# Designing a minibinder against a DUF2383 domain-containing protein

The target is a DUF2383 domain-containing protein from unclassified Eubacteriales.

Target sequence: MVKKMIEMDENKNMYETLKFLLEDLTKQSNDIKNAYKHMYDNCKEYDKEIFQRMYTNGVKHYKMLKELLNTLYKMDYNDENETIKSYKKYDAEKCIMDTYDILDDYTKLYTNIEGKDIYKDMIFEIIQDLQKNISMLNLVYMGEE

Starting binder: SRREEDREIAARLRVASTEELENLRESLQGRIVEAIETGASIEEIRFLKRVLFATLDILNERR

In silico complex, binder last:
């Protein structure tokens, strides 16, 4: 199978834009992973397993995206520039909203990213995981009422 | 509503030529980078990304 991404890079501007968007998504995946860790640290005991699972998957997703940047765009993602966000008044509702926002970005990138089906399958797996996260977060939210 | 905004964004973009959309794509990428670096609101940055993705969708349809 020919490396279609390199040959199709004769439209260099589109290639650079998709690389930028995947890089941005990689940063967002680290941010949401850290948000889930924050929720784990601050939630009630009976919600701890939910956020532990979400955090564990978030770590996996972040690693998968860094690897995808390297595979598709020859980019070594620079972890050294990552900053730790402050989570003032961060509750389940805000976490739901942030999860929907990143899910939307994954979905839109999925339809635009080119390459082997295996790479699209990786993004689709993350999309499915995020949909499950929203379901679990809604259980947490309802329990807080 | 976000859905109504998304429909209006797409409608405006669909009347533009492919050359205009290619220029917009590059401009939007630069504007998003600048917005992030200057600490613009999350809502502003998200709007710019929505326009960029809509631009990409239309360009892909025209290929």
């Amino acid at each position: 199978m020919v490396k279609k991404m390199i040959e199709m890079d004769e439209n260099k501007n589109m290639y650079e834009t998709l690389k930028f968007l995947l890089e941005d998504l990689t940063k967002q995946s680290n941010d949401i992973k850290n948000a889930y860790k924050h929720m784990y640290d601050n939630c009630k005991e009976y919600d701890k397993e939910i956020f532990q699972r979400m955090y564990t998957n978030g770590v996996k997703h972040y690693k998968m995206l860094k690897e995808l940047l390297n595979t598709l765009y020859k980019m070594d993602y620079n972890d050294e520039n990552e900053t730790i966000k402050s989570y003032k008044k961060y509750d389940a509702e805000k976490c739901i909203m942030d999860t929907y926002d990143i899910l939307d970005d994954y979905t839109k990138l999925y339809t635009n990213i080119e390459g082997k089906d295996i790479y699209k399958d990786m993004i689709f797996e993350i999309i499915q995981d995020l949909q499950k996260n929203i379901s679990m977060l809604n259980l947490v939210y309802m329990g807080e009422e | 509503s976000r859905r109504e905004e998304d429909r209006e964004i797409a409608a405006r973009l669909r009347v533009a030529s492919t050359e205009e959309l290619e220029n917009l794509r590059e401009s939007l990428q630069g504007r998003i980078v600048e917005a992030i670096e200057t600490g613009a609101s999350i809502e502003e940055i998200r709007f710019l990304k929505r326009v960029l993705f809509a631009t990409l969708d239309i360009l892909n349809e025209r290929r």

All structures and effects described here come from computational prediction, not measurement, and may not reflect real binding.

## Trial 1: Phe53Val

Swapping in Phe53Val is predicted to leave the binder a weaker one. The mutation trades an aromatic ring in its third helix for a small branched side chain. Neither version has a reliable placement on the target, so contacts cannot explain the loss. The starting design remains the running best.

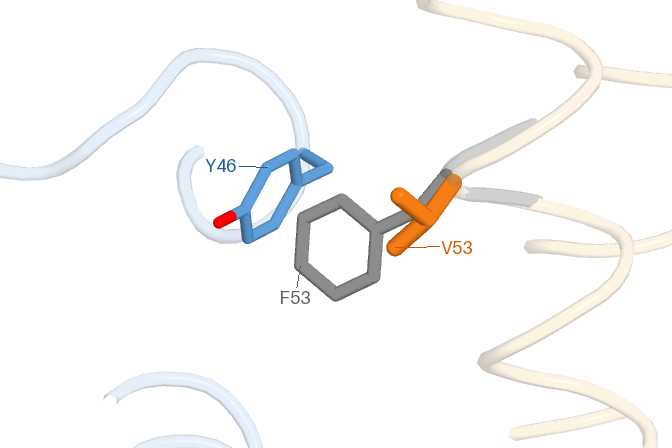
Phe53Val near target Tyr46, with the old binder laid onto the new pose; in close-ups the old side chain is gray, the new one orange and target residues blue. Only one of the repeated predictions is pictured each time, with dashes for its possible hydrogen bonds; the text goes by what most predictions agree on, which may be fewer bonds.

## Trial 2: Arg46Lys

As a variant of the running best, Arg46Lys is expected to bind about equally well. It preserves the positive charge at this third-helix position, and the binder's placement stays uncertain. Arg46 is kept.

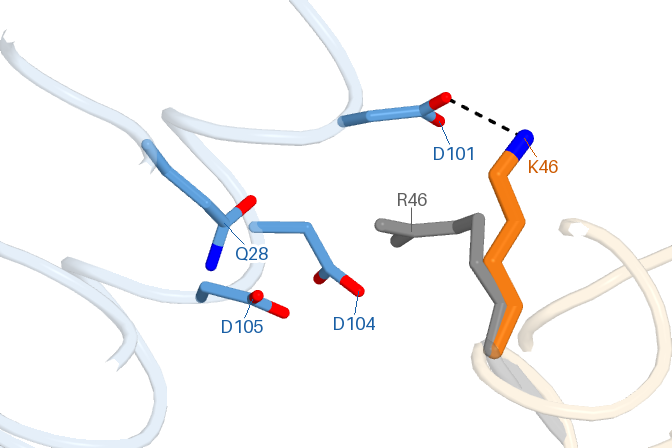
Arg46Lys with target Gln28, Asp101, Asp104 and Asp105.

## Trial 3: Arg25Asn

Arg25Asn: a worse binder, by prediction. The second helix loses a positive charge and gains a residue less suited to helices. Either might matter, but there is no dependable pose to judge from, and the mutation is dropped.

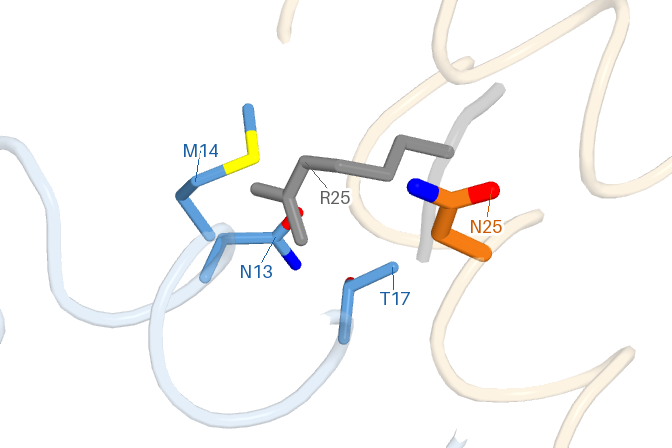
Arg25Asn with target Asn13, Met14 and Thr17.

## Trial 4: Arg63Gln

Applied to this binder, Arg63Gln is predicted to be detrimental to binding. It neutralizes the side chain of the last residue, in a loop. With the docking still unresolved, no contact accounts for the result, and Arg63 stays.

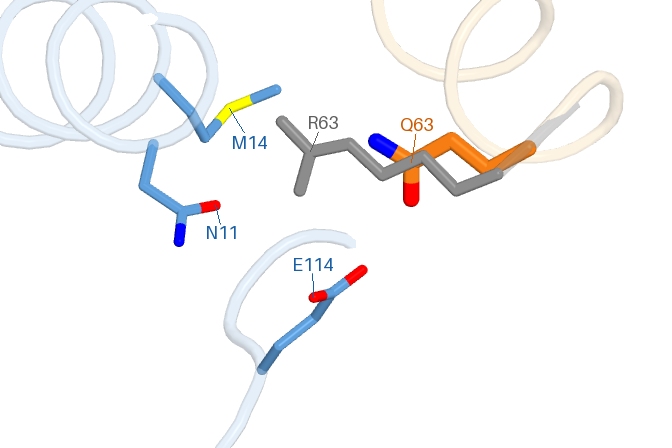
Arg63Gln with target Asn11, Met14 and Glu114.

## Trial 5: Ile32Gln, Arg46Tyr, Arg50Lys and Asn60Tyr

Together, Ile32Gln, Arg46Tyr, Arg50Lys and Asn60Tyr make predicted binding weaker. The binder's second helix loses a hydrophobic side chain, while its third gains aromatic rings and loses a charge. No clear pose emerges and no single mutation can be blamed. All are discarded.

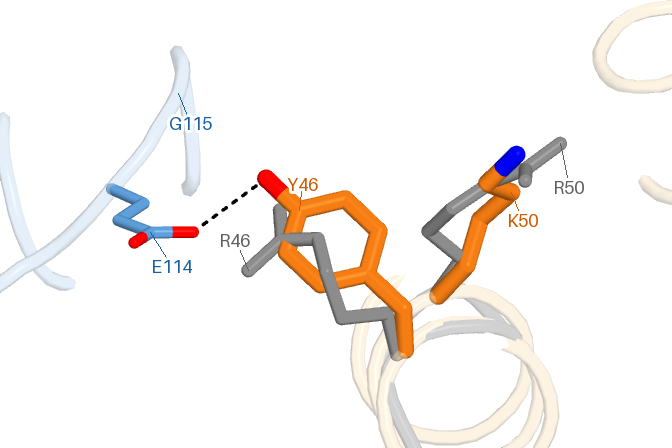
Arg46Tyr and Arg50Lys with target Glu114 and Gly115, the old binder laid onto the new pose.

## Trial 6: Ile45Lys

The predicted binding outcome for Ile45Lys, compared with the running best, is a large gain. The binder now settles into a well-defined pose, with Lys45 of its third helix lying against target Phe20. Lysine's long hydrocarbon stem can cover an aromatic ring while its charged tip stays in water, which may suit this spot. That contact alone hardly explains so large a change, however. This variant becomes the running best.

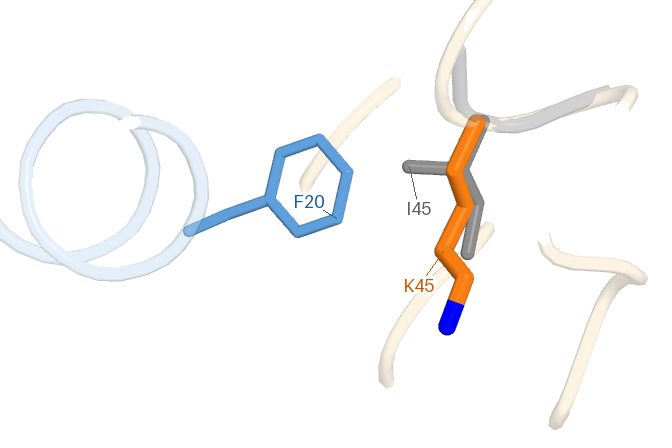
Ile45Lys with target Phe20, the old binder laid onto the new pose.

## Trial 7: Arg3Phe, Gln29Glu, Val33Ile and Phe53Ser

Swapping in Arg3Phe, Gln29Glu, Val33Ile and Phe53Ser is expected to leave a far weaker binder. The defined pose disappears, and the set is rejected.

In the running best, binder Arg3 meets target Tyr100 and forms a salt bridge with Asp101. On the second helix, Gln29 rests against target Thr17, and Val33 against Asn13 and Glu16. Binder Phe53 sits among target Leu21, Lys108 and Leu109. Losing that ring and the salt bridge are plausible causes, though neither is isolated.

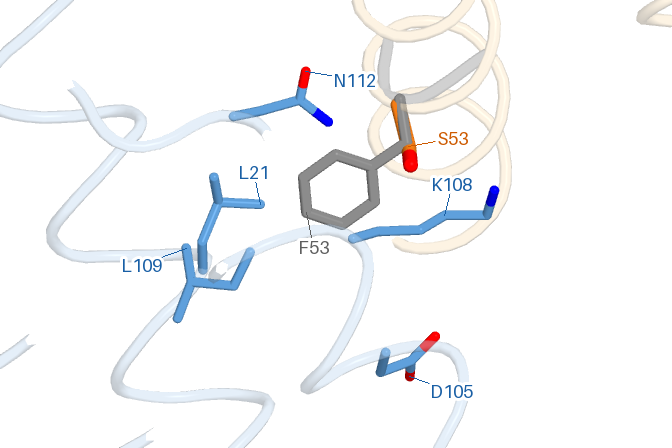
Phe53Ser with target Leu21, Asp105, Lys108, Leu109 and Asn112, the variant laid onto the earlier design's pose.

## Trial 8: Phe53Met

As a variant of the running best, Phe53Met is predicted to be about as effective. Methionine keeps the contacts with target Leu21 and Lys108 but loses Leu109, and binder Arg46 comes close to the like-charged target Lys27. A long, flexible hydrophobic chain apparently fills enough of the ring's space here. Phe53 is retained.

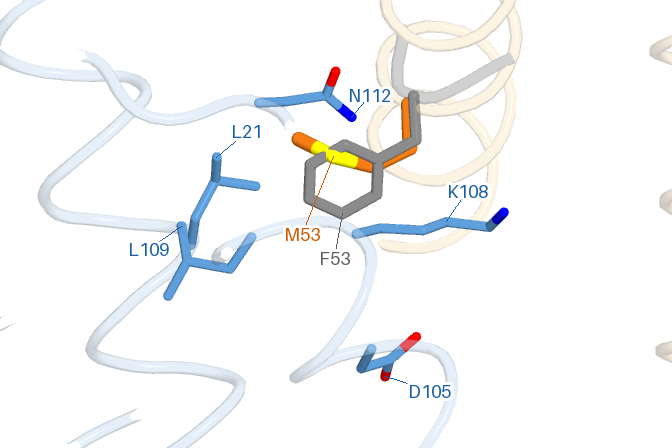
Phe53Met with target Leu21, Asp105, Lys108, Leu109 and Asn112.

## Trial 9: Gln29Leu

Gln29Leu: a better binder, according to the prediction. Where glutamine touches target Thr17, leucine also reaches Met14, a natural partner for a nonpolar side chain. Binder Ile32 joins in at Thr17 and Phe53 gains target Asn112, although Val33 loses Glu16. Better hydrophobic coverage around Met14 and Thr17 is the likely benefit. Leu29 enters the running best.

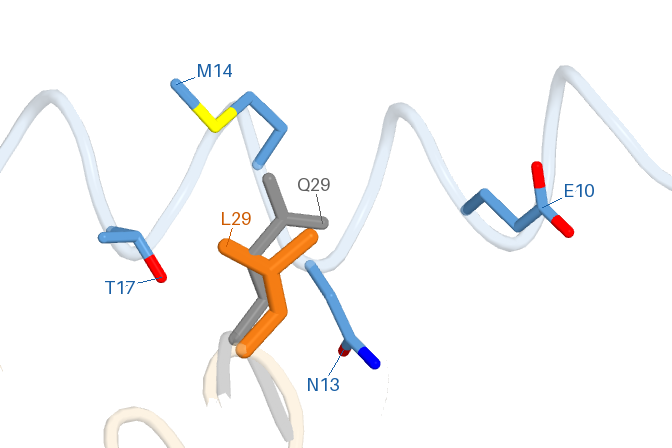
Gln29Leu with target Glu10, Asn13, Met14 and Thr17.

## Trial 10: Phe53Met and Asp57Asn

Applied together, Phe53Met and Asp57Asn are predicted to be highly detrimental to binding. Binder Asp57, on the third helix, has a salt bridge to target Lys108 and a hydrogen bond to Asn112, whereas neutral Asn57 holds no lasting contact. Met53 keeps only Lys108, giving up Leu21, Leu109 and Asn112. Binder Asn60 also loses its hydrogen bond to Asn112.

Methionine alone is tolerated in trial 8, which casts suspicion on the lost charge. That trial lacks Leu29, though, and the mutations may compound each other. Neither is kept.

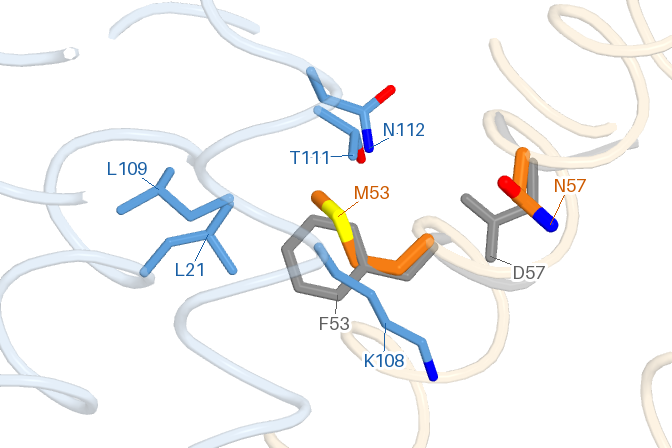
Phe53Met and Asp57Asn with target Leu21, Lys108, Leu109, Thr111 and Asn112.

## Trial 11: Arg2Glu, Ile36Val, Phe53Leu and Arg63Met

Combining Arg2Glu, Ile36Val, Phe53Leu and Arg63Met makes expected binding much weaker, and the binder can no longer be placed reliably. Arg2, on its first helix, normally touches target Asp101 and forms salt bridges with Asp104 and Asp105, so glutamate there would probably be repelled. The other mutations shrink the side chains facing target Phe20 (binder Ile36) and Leu21 and Leu109 (Phe53), and replace Arg63, which only grazes target Glu114. Their shares cannot be separated, and the running best stands.

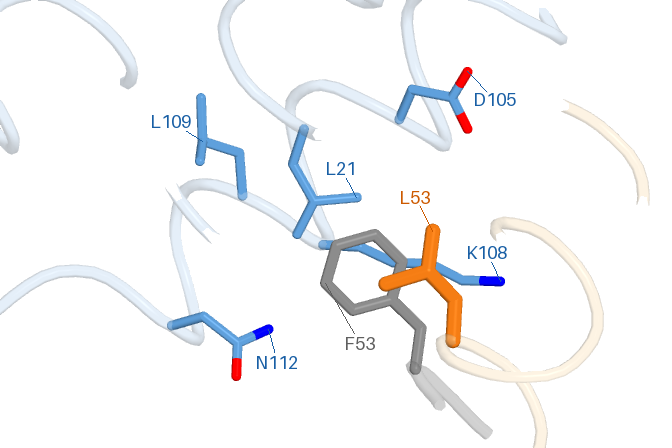
Phe53Leu with target Leu21, Asp105, Lys108, Leu109 and Asn112.

## Trial 12: Leu56Met

For Leu56Met, the predicted binding outcome against the running best is a wash. Both side chains lie against target Asn112 from the third helix, suggesting that either nonpolar shape serves. Binder Arg3 loses a contact with target Met97 at no evident cost. Leu56 stays.

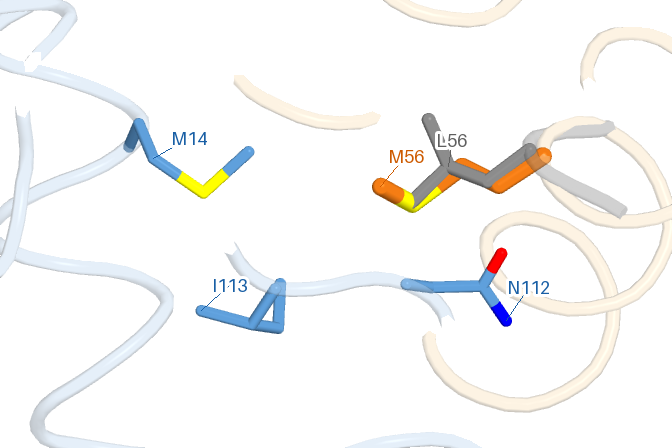
Leu56Met with target Met14, Asn112 and Ile113.

## Trial 13: Asp57Glu

Swapping in Asp57Glu should, by prediction, leave an about equally good binder. The longer acid only brushes target Lys108 and Asn112, giving up the salt bridge and hydrogen bond. Binder Asp6 pairs with Lys108 instead, which may compensate, although Arg2 also approaches that positive charge and Arg3 leaves target Met97. Asp57 is kept.

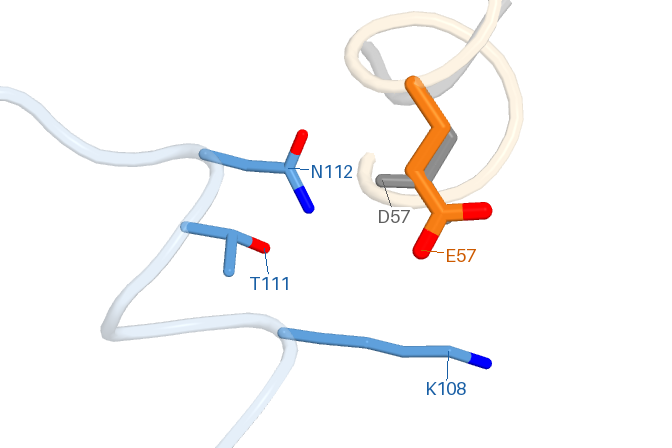
Asp57Glu with target Lys108, Thr111 and Asn112.

## Trial 14: Ile42Leu and Asn60Arg

As a variant of the running best, the pair Ile42Leu and Asn60Arg is a stronger predicted binder. Both sit on the third helix. Leu42 keeps isoleucine's contact with target Phe20 and adds Lys27. Arg60 hydrogen-bonds to target Asn112 as asparagine does, while binder Phe53 loses touch with that residue.

The wider reach of Leu42 may help, and both new residues favor helices more than the old ones. Credit cannot be divided, and both are carried forward.

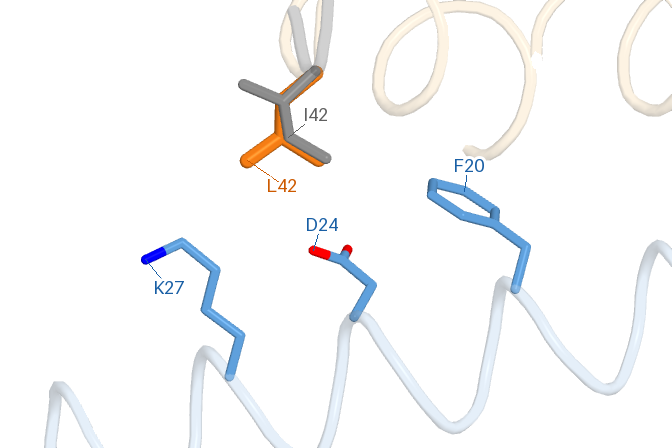
Ile42Leu with target Phe20, Asp24 and Lys27.

## Trial 15: Ala16Lys, Arg25Lys, Glu26Arg and Ile36Val

Ala16Lys, Arg25Lys, Glu26Arg and Ile36Val: a better predicted binder. On the second helix, Glu26 sits near target Glu10, an unfavorable pairing that Arg26 removes. Arg26 and Lys25 make only glancing contact with Glu10, and loop position 16 has no steady partner before or after. Val36 preserves the contact with target Phe20. Elsewhere, binder Val33 regains target Glu16 and Leu42 loses Phe20.

Relief of repulsion and added positive charge toward an acidic surface are reasonable but unisolated explanations. The whole set joins the running best.

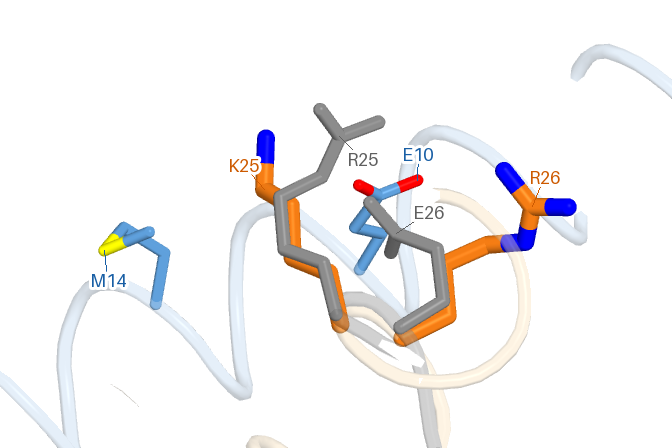
Glu26Arg and Arg25Lys with target Glu10 and Met14.

## Trial 16: Arg3Leu, Leu29Ala, Val33Leu and Lys49Tyr

Applied to this binder, Arg3Leu, Leu29Ala, Val33Leu and Lys49Tyr are predicted to harm binding severely. No dependable pose survives, and none is adopted.

Binder Lys49, on the third helix, lays its stem against target Leu21 and forms salt bridges with Asp24 and Asp105, bridges that tyrosine cannot make. Leu3 likewise cannot pair with target Asp101. Ala29 offers little to cover target Met14 and Thr17, and Leu33 adds bulk beside Asn13 and Glu16. Any of these could contribute.

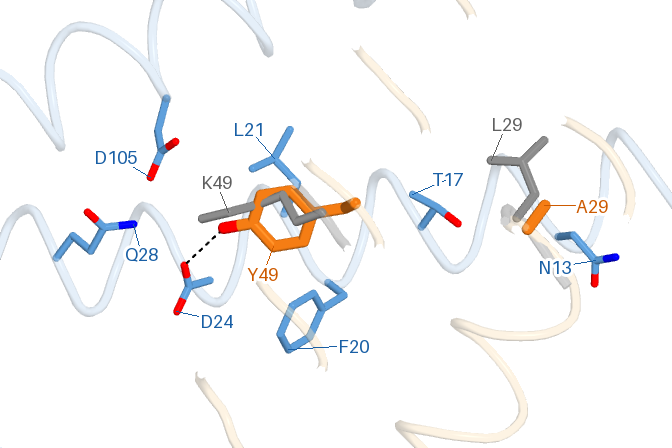
Lys49Tyr and Leu29Ala with target Asn13, Thr17, Phe20, Leu21, Asp24, Gln28 and Asp105.

## Trial 17: Lys25Tyr, Gly30Leu, Leu42Asp and Asp57Glu

Lys25Tyr, Gly30Leu, Leu42Asp and Asp57Glu together make modelled binding weaker. The larger second-helix residues add little: Tyr25 skims target Met14 rather than Glu10, and Leu30 skims Asn13 as glycine does. Asp42 loses leucine's contact with target Lys27, despite their opposite charges. Glu57 forfeits the bonds to target Lys108 and Asn112.

Binder Asp6 again picks up Lys108 and Ile32 reaches target Phe20, but Val33 loses Glu16 and Arg60 its hydrogen bond to Asn112. Since Glu57 alone is neutral on an earlier design, it may not be the main cause. The set is dropped.

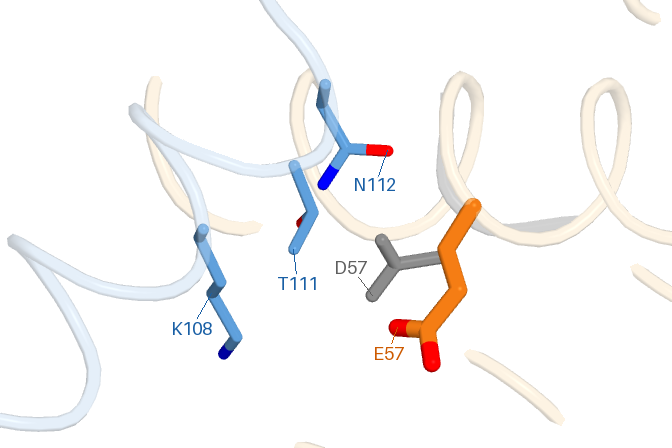
Asp57Glu with target Lys108, Thr111 and Asn112.

## Trial 18: Asp6Glu, Leu29Phe, Lys45Ala and Leu56Asp

The computed binding outcome for Asp6Glu, Leu29Phe, Lys45Ala and Leu56Asp, relative to the running best, is a large loss. Locally, the contacts look sound. Phe29 keeps target Met14 and Thr17, adding Asn13 and a backbone hydrogen bond with Thr17. Ala45 still touches target Phe20, Asp56 adds a hydrogen bond to Asn112, and Glu6 stays near the like-charged target Asp104.

Elsewhere, binder Phe53 loses target Leu109 and Ile113, Leu42 loses Lys27, and Arg46 approaches that lysine's positive charge. These changes may outweigh the new bonds, even with binder Arg2 bonding to the backbone of target Asp101 and Ile32 reaching Phe20. The running best is unchanged.

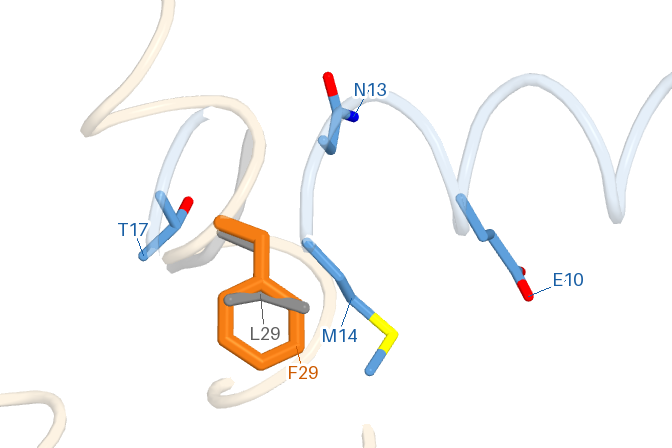
Leu29Phe with target Glu10, Asn13, Met14 and Thr17.

## Trial 19: Leu29Tyr, Leu42Thr, Lys45Leu and Asp57Trp

Swapping in Leu29Tyr, Leu42Thr, Lys45Leu and Asp57Trp is predicted to leave a weaker binder. Tyr29 makes the same contacts as Phe29 in trial 18. Leu45 remains against target Phe20, which binder Ile32 also reaches. However, Thr42 loses target Lys27, and Trp57 merely grazes Thr111 in place of bonding to Lys108 and Asn112. Binder Arg60 loses its hydrogen bond too. The thinner contacts along the third helix may explain the decline, and the set is rejected.

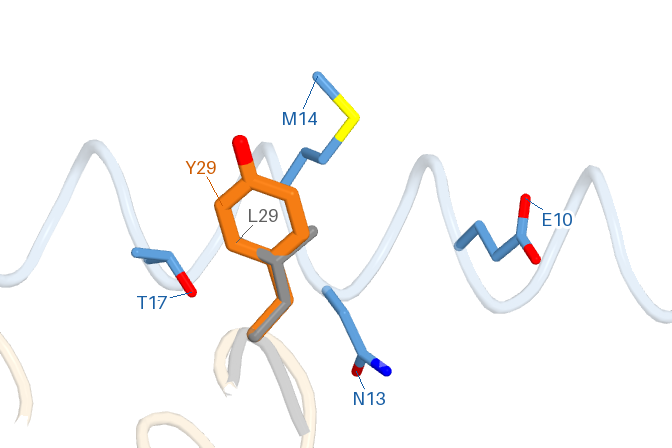
Leu29Tyr with target Glu10, Asn13, Met14 and Thr17.

## The final design

The best design overall comes from trial 15 and carries Ala16Lys, Arg25Lys, Glu26Arg, Gln29Leu, Ile36Val, Ile42Leu, Ile45Lys and Asn60Arg. It has a confidently modelled interface and is predicted to bind far better than the start.

Final binder: SRREEDREIAARLRVKSTEELENLKRSLLGRIVEAVETGASLEEKRFLKRVLFATLDILRERR

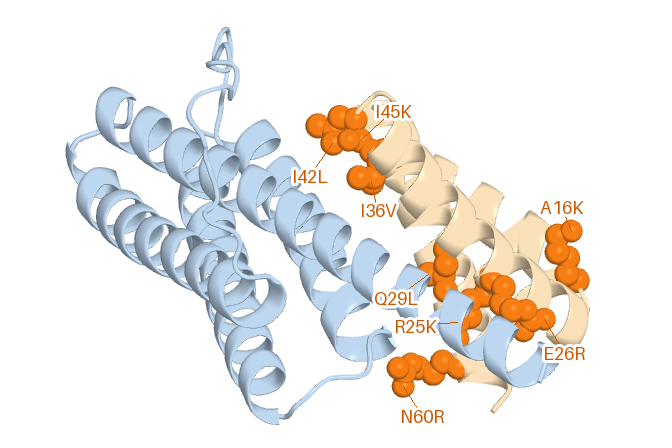
The final complex, with the target pale blue, the binder pale orange and side chains that differ from the start as orange spheres.

## What this target wants from a binder

The predictions favor nonpolar coverage of target Met14, Thr17, Phe20, Leu21 and Leu109. Binder Leu29 and Ile32 cover the Met14 and Thr17 area, with Val33 against neighboring Asn13 and Glu16. Val36 and Lys45 meet Phe20, and Leu42 meets Lys27. Lys45 and Leu29 are the gains shown by single mutations. Position 53 appears to need a large hydrophobic side chain beside target Leu21, Lys108, Leu109 and Ile113: phenylalanine serves, and methionine alone is tolerated.

Around this core, the predictions favor complementary charge. Binder Arg2 and Arg3 face target Asp101, Arg46 pairs with Asp24, and Lys49 bridges Asp24 and Asp105. Basic residues at 25 and 26 appear to suit target Glu10. Target Lys108 and Asn112 are served by an acid at binder position 57, with nonpolar Leu56 and hydrogen-bonding Arg60 alongside.

The warnings come mostly from combined mutations and are less certain. The predictions disfavor removing the positive charge at binder positions 2, 3 or 49, neutralizing 57, shrinking 53, or placing short polar residues at 42 or 56. Aromatic rings at 29 add contacts but appear only in variants predicted to bind worse, so a new local contact is worth judging against what the rest of the interface loses.